Substitutions in a nanobody modelled against a Fodinibius cupin protein

The starting design is a 119-residue nanobody (VHH) that sits mainly against the strands of its target, a Cupin 2 conserved barrel domain-containing protein from Fodinibius. All structures and outcomes here are model predictions, untested by experiment.

Target sequence: MSYGHVKSGDRINLQTLREELEVDTTYALVKTDKMEVIRMALHKGKVVDRHTVDSEISVLCLDGEILFHIDSTAETLTKDDWLYLKEGQPFSYSVKEDTILLVTIVFGERESN

Starting design: QVQLQESGGGLVQSGGSLRLSCAASRNIRGFNTMGWYRQAPGNQRELVASIERIMDIDYVDSVKGRFTISRDIAENTVYLQMNSLNPEDTAVYYCKGIDTETEGAEDYWGKGTQVTVSS

Co-folded model of the target and the binder:
């Protein structure tokens, strides 16, 4: 099994990512100077309190159930649910069932990269 | 030659706060995992906090709710914010970087920074 990065122009079917036999494996599909796309596996019971990231991200739930707390609201993501987090957005999450996410990260202006 | 350099340690009273920094000599996106470990005199080095990729974070139970790991890609730095410190947190704190994607890569460690919490 190989987790090589996707080449430009390659098609990825989301069901393939969902059906991977090693469902607890996290890896990057795309990693460039300006962006990353990550298949992220999170185990039931994981809790992360009050975290922020210094990049804009999108989180697509491919399978499972994960609860996000953002400001005063709570959003449960299950299959096909998607959310956006702006740069610096504080959030917390708790994983209710083993979950697979597709996380896209866009990095800001890192001109000296 | 990857170098990790910790800073921000010191002496603080119980209940106080410190922020540790770990500056890397290479782009920290090259590490799939970064973390903080600590070693008190006479003890084994133990994991304190780790971050895998962007948001997969773990803490040892004794620091949950008090410590926060974060990274700043633009500054090429990983932080450990330590609040509500108590004397049992006294230790040398080490930064660690893990790269499992480069064949032959080893774990990378900093030199450590002393944190002392007085009662």
């Amino acid at each position: 099994m190989s987790y090589g990065h996707v080449k430009s122009g390659d098609r990825i079917n989301l069901q393939t990512l969902r059906e991977e036999l090693e469902v607890d494996t996290t890896y990057a599909l795309v990693k460039t100077d300006k962006m990353e796309v990550i298949r992220m596996a999170l185990h039931k019971g994981k809790v992360v309190d009050r975290h922020t990231v210094d990049s804009e991200i999108s989180v697509l739930c491919l399978d499972g159930e994960i609860l996000f707390h953002i400001d005063s609201t709570a959003e449960t993501l299950t299959k096909d649910d998607w959310l956006y987090l702006k740069e610096g957005q504080p959030f917390s999450y708790s994983v209710k069932e083993d979950t697979i996410l597709l996380v896209t990260i866009v990095f800001g202006e890192r001109e000296s990269n | 030659q990857v170098q990790l350099q910790e800073s921000g340690g010191g002496l603080v009273q119980s209940g106080g706060s410190l922020r540790l920094s770990c500056a890397a000599s290479r782009n920290i996106r090259g590490f799939n995992t970064m973390g903080w470990y600590r070693q008190a005199p006479g003890n084994q080095r133990e994991l304190v906090a780790s971050i895998e990729r962007i948001m997969d974070i773990d803490y040892v139970d004794s620091v949950k709710g008090r410590f926060t790991i974060s990274r700043d890609i633009a500054e090429n730095t990983v932080y450990l914010q330590m609040n509500s410190l108590n004397p049992e947190d006294t230790a040398v704190y080490y930064c660690k970087g893990i790269d499992t994607e480069t064949e032959g890569a080893e774990d990378y460690w900093g030199k450590g920074t002393q944190v002392t919490v007085s009662s």

Numbering is sequential along each chain, not by antibody convention. Residues belong to the binder unless marked as the target's. CDR2 spans the target surface from I38 and I105 to K46 and Y93, while CDR1 and CDR3 meet near target K31, and framework I73 rests on target F107. Each mutant is made from, and compared with, the incumbent, the best design so far.

1. M55R replaces a CDR2 methionine that packs against target M40, F68 and Y93. Think of it as a large predicted downgrade to binding. No reliable pose emerges, probably because this hydrophobic pocket cannot accommodate a charge.

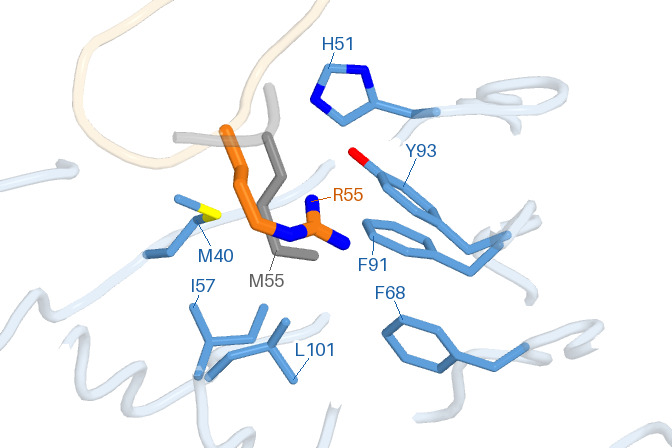
M55R laid onto the earlier pose near target M40, F68 and Y93, with the old side chain gray, the new one orange and target residues blue. Here and below, any dashes link polar atoms that lie close in one sampled model; the text counts only contacts that most of the models share.

2. D56W alters a CDR2 aspartate that lies against target L42 and K46, forming a salt bridge with the latter. The computed result is a large loss in affinity. The mutant finds no dependable pose; tryptophan cannot pair with the lysine and may be too bulky.

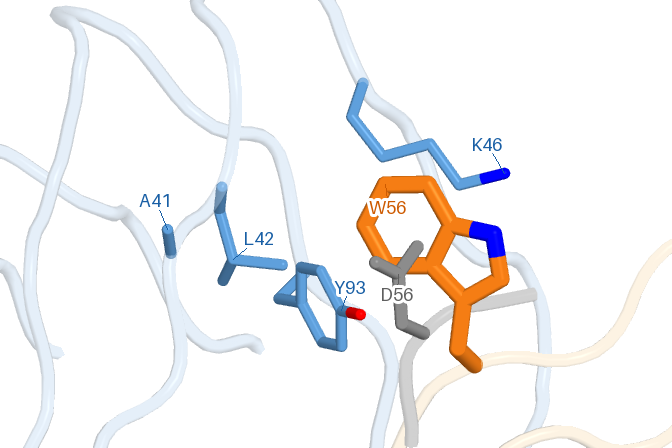
D56W with target L42, K46 and Y93.

3. R29Y changes the CDR1 arginine that hydrogen-bonds to the backbone of target T32 and D33, packs on target F107 and pairs with target E36. With it, the binder is predicted to bind much less tightly. Tyrosine only grazes target K31. R53 takes up the salt bridge, which apparently cannot replace the whole network.

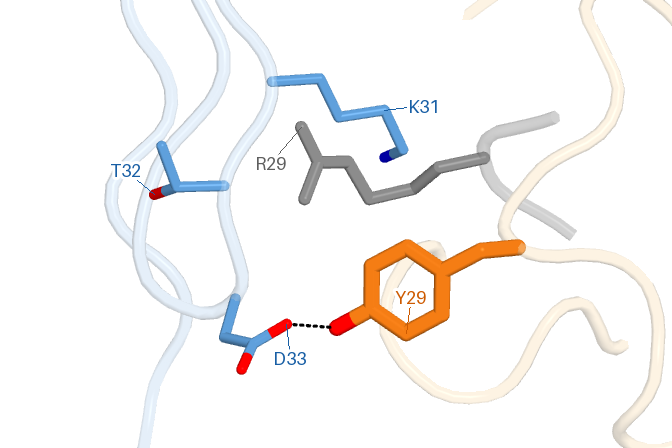
R29Y with target K31, T32 and D33, the old binder laid onto the new pose.

4. D56N substitutes an amide for the carboxylate paired with target K46. Carrying it, the binder is expected to be about as strong as the incumbent, which is retained. Asparagine keeps the packing on target L42 and hydrogen-bonds to the lysine, suggesting that a neutral polar partner suffices.

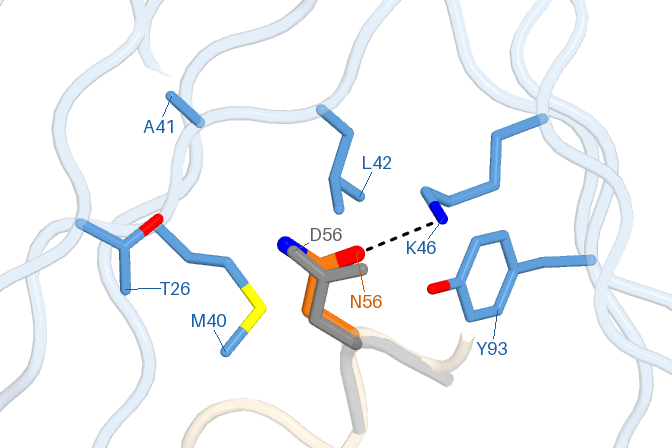
D56N with target L42 and K46.

5. R53K shortens a CDR2 side chain that packs on target I38, close to the like charge of target K31. Next to the incumbent, this mutant is predicted to bind better, and it is carried forward. Lysine adds packing on target T26 and forms a salt bridge with target E36, while R29 loses its own. N32 and E52 also engage target T26. The slimmer cation may fit better, although the nearby like charge remains.

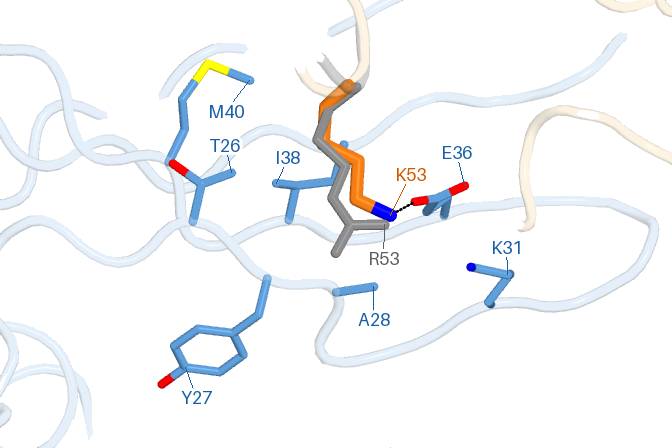
R53K with target T26, K31, E36 and I38.

6. D56L puts a hydrocarbon in place of the aspartate bridging to target K46. Think of it as a downgrade to modelled binding. Leucine still touches target L42 but offers the lysine nothing, and N32 and E52 leave target T26. Given the tolerance for asparagine, lost polarity is the likely cause.

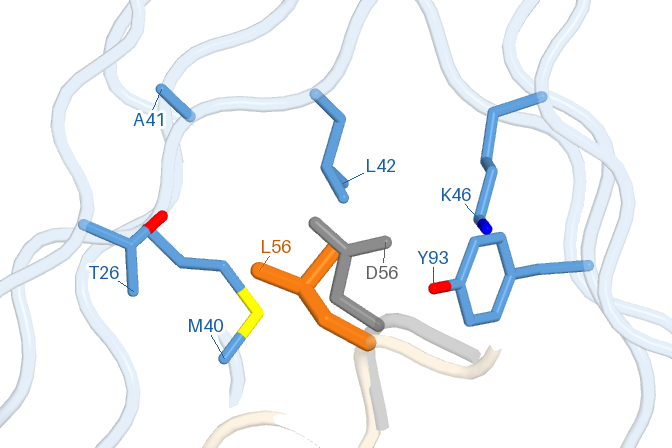
D56L with target L42 and K46.

7. K53I replaces the lysine that contacts target T26, I38 and E36. Modelled against the target, the mutant shows a large loss in affinity. Isoleucine packs on target I38 and M40, but this seems a poor exchange for the salt bridge and the contact with target T26.

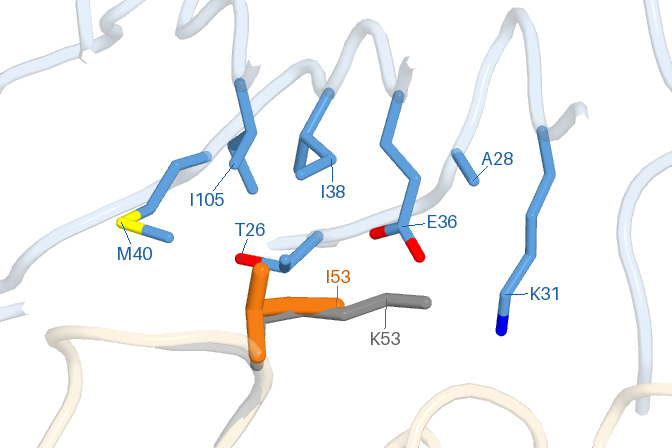
K53I with target T26, E36, I38 and M40.

8. G30I adds a side chain to a CDR1 glycine that only brushes target K31. With it, the binder is predicted to bind more tightly, and the incumbent becomes R53K/G30I. Isoleucine makes no lasting target contact, but neighbouring R29 regains its salt bridge with target E36. Restricting a flexible loop may help position the arginine, though the contacts do not establish this.

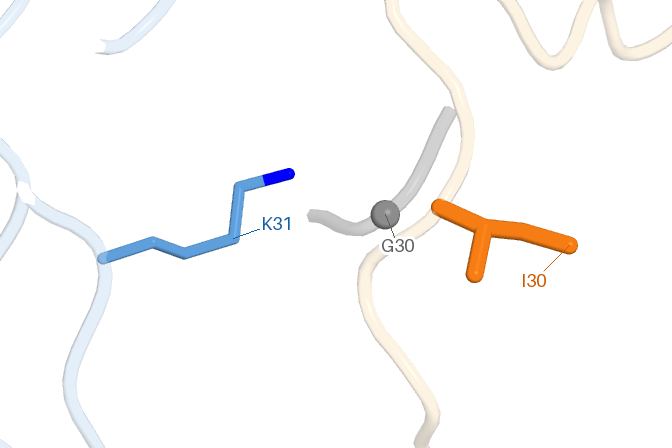
G30I with target K31.

9. E101H changes the CDR3 glutamate that forms a salt bridge with target K31. Carrying it, the binder is expected to be far weaker than the incumbent. Histidine holds no stable contact, presumably because it lacks the negative charge that attracts the lysine.

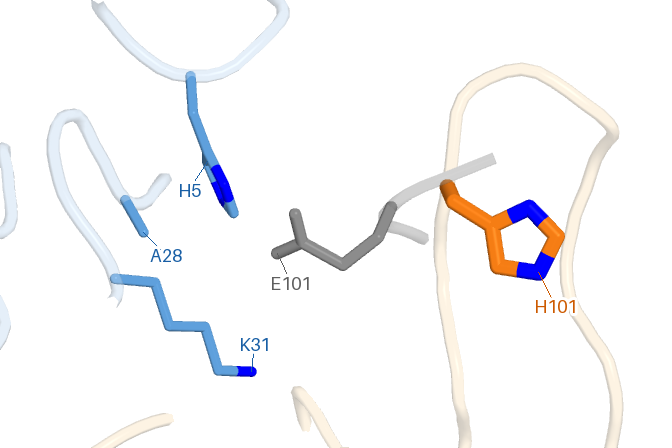
E101H with target H5, A28 and K31.

10. E101D shortens the same partner of target K31 by one methylene. Next to the incumbent, the mutant binds worse in the model. The salt bridge survives, so the contacts do not explain the decline; the shorter reach may strain the pairing.

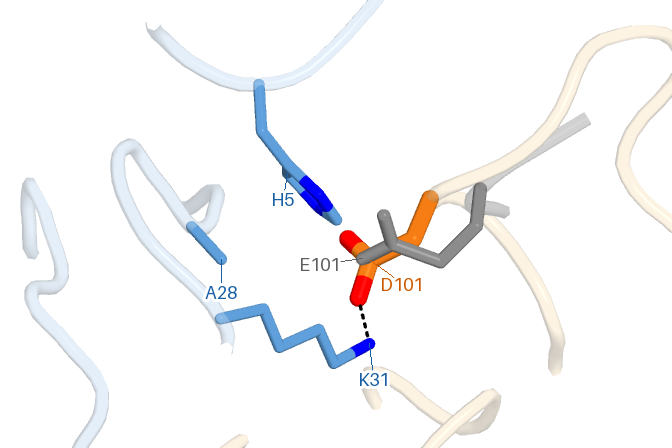
E101D with target H5, A28 and K31.

11. E52D shortens a CDR2 glutamate that rests against target T26. Think of it as a large downgrade to predicted binding. No reliable pose is found. So modest a contact hardly accounts for this, and the glutamate may also support the loop's shape.

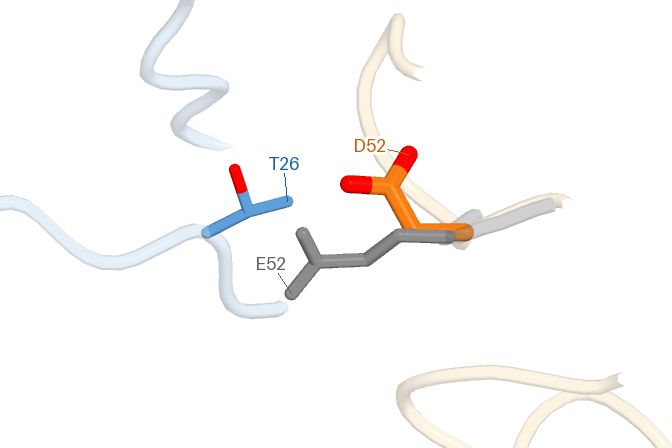
E52D laid onto the earlier pose beside target T26.

12. I54P replaces a CDR2 isoleucine that packs on target V53, I57 and I105 and makes a backbone hydrogen bond to target H51. The computed result is a large loss in affinity. Proline keeps target I105 but shifts toward target M40 and V103, and the hydrogen bond disappears. Its ring probably distorts the backbone and fills the site less well.

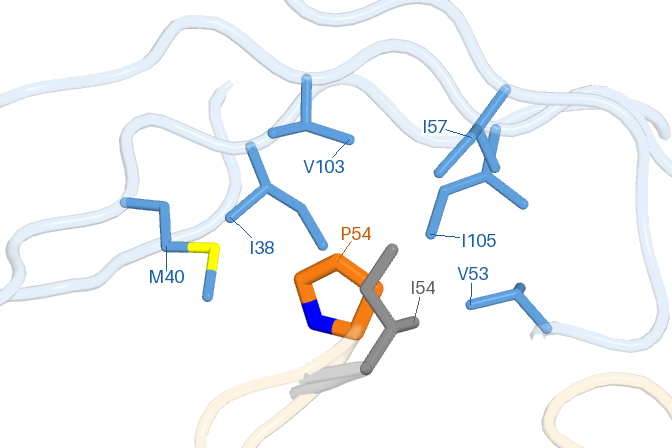
I54P with target M40, V53, I57, V103 and I105.

13. K53Q neutralizes the lysine that pairs with target E36 and packs on target T26 and I38. With it, the binder appears in the model to bind less tightly. Glutamine keeps that packing and adds target M40, but forms no salt bridge. Its retained contact with target T26 may explain why it suffers less than isoleucine.

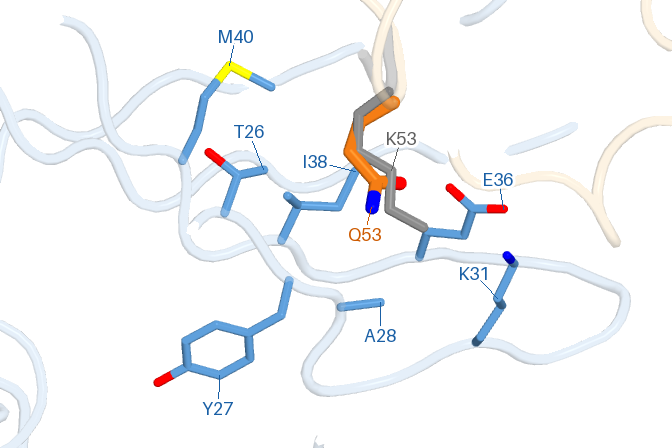
K53Q with target T26, E36, I38 and M40.

14. N32L replaces a CDR1 asparagine hydrogen-bonded to the backbone of target T26. Carrying it, the binder is predicted to be much weaker than the incumbent. Leucine rests on the same threonine but cannot make the bond, likely leaving a polar backbone group unsatisfied.

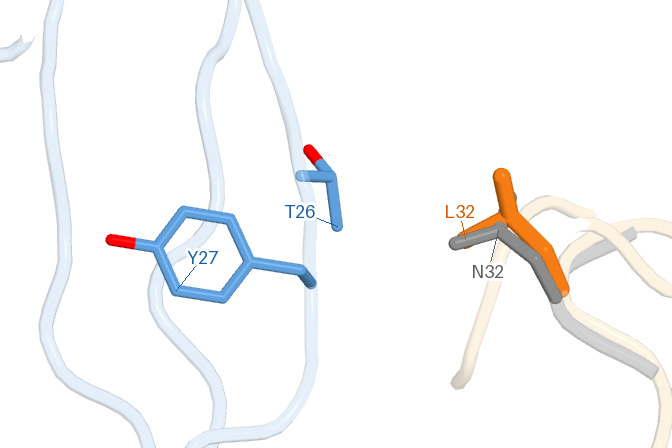
N32L with target T26 and Y27.

15. D56G removes the side chain that contacts target L42 and K46. Next to the incumbent, the mutant is expected to bind worse. Glycine only skims target M40, L42 and Y93, and added packing by K53 and I54 does not compensate. Again, target K46 seems to need a polar partner here.

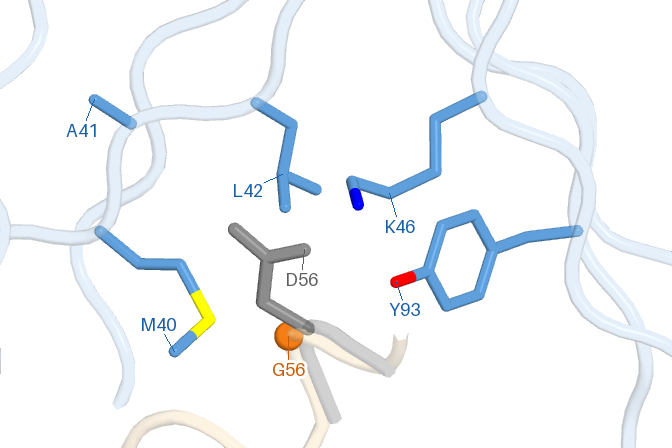
D56G with target M40, L42, K46 and Y93.

16. I54K introduces a charge where isoleucine nestles among target V53, I57 and I105. Think of it as a large downgrade to computed binding. The mutant settles into no convincing pose, plausibly because burying lysine among these hydrocarbons is costly.

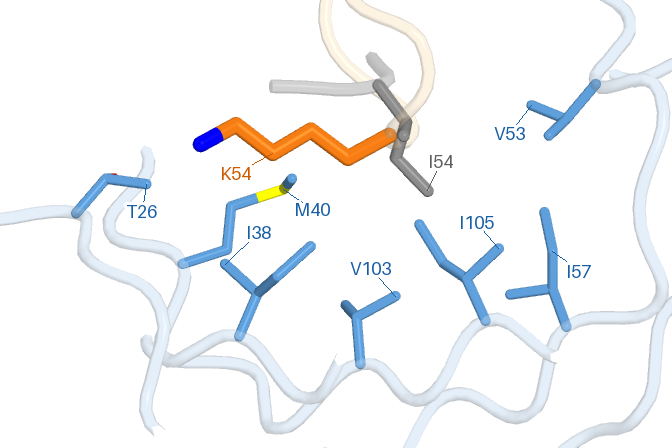
I54K with target V53, I57 and I105.

17. R29F replaces the arginine that now contacts target K31, T32, E36 and F107. The predicted result is a large loss in affinity. Phenylalanine makes no sustained contact. As with tyrosine, a ring seems unable to supply arginine's reach, charge and hydrogen bonds.

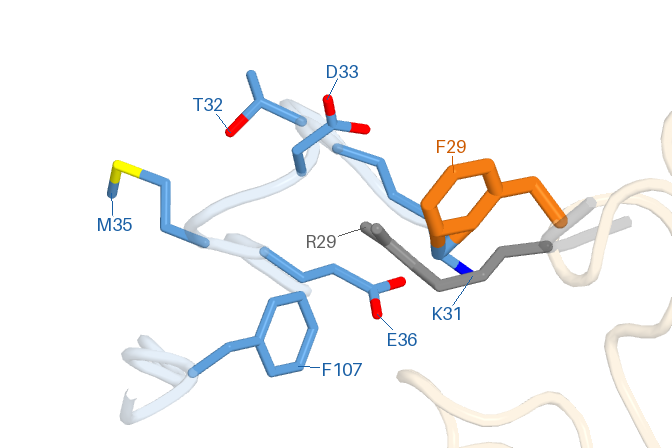
R29F with target K31, T32, E36 and F107.

18. E101A truncates the glutamate paired with target K31. With it, the binder is predicted to bind much less tightly. Alanine loses touch with the target, and N32 and K53 release target T26. Since aspartate costs less than alanine or histidine, charge appears to matter most here.

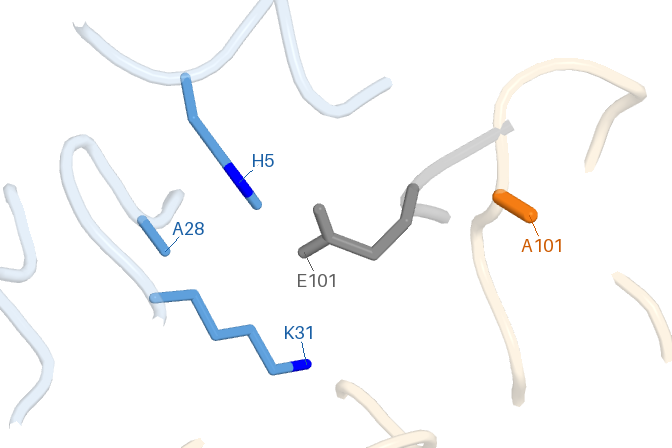
E101A with target H5, A28 and K31.

The best design overall is R53K/G30I, predicted to bind far better than the start, with a moderately confident interface.

Final design: QVQLQESGGGLVQSGGSLRLSCAASRNIRIFNTMGWYRQAPGNQRELVASIEKIMDIDYVDSVKGRFTISRDIAENTVYLQMNSLNPEDTAVYYCKGIDTETEGAEDYWGKGTQVTVSS

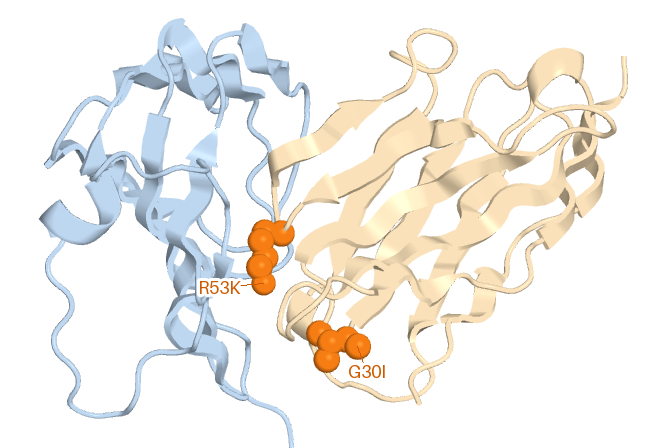
The final complex, with the target pale blue, the binder pale orange and side chains that differ from the start as orange spheres.

The predictions favor a hydrophobic CDR2 core flanked by precisely placed polar groups. I54 suits the aliphatic patch at target V53, I57 and I105, and M55 the pocket of target M40, F68, F91 and Y93. Beside them, position 56 needs a small polar partner for target K46, either aspartate or, in the starting background, asparagine. Around target E36 and K31, the preferred residues are arginine at 29, lysine at 53 and glutamate at 101. N32 and E52 engage target T26, and isoleucine improves on glycine at 30, apparently indirectly. Binder I57, D58 and framework residues 73 to 75 also contact the target but are not varied.

The predictions disfavor positive charge at 54 or 55, proline at 54, aromatic rings at 29, neutral residues at 53 or 101, leucine at 32, and hydrophobic residues or glycine at 56. Length matters as well as charge, since shortening either E52 or E101 lowers modelled affinity.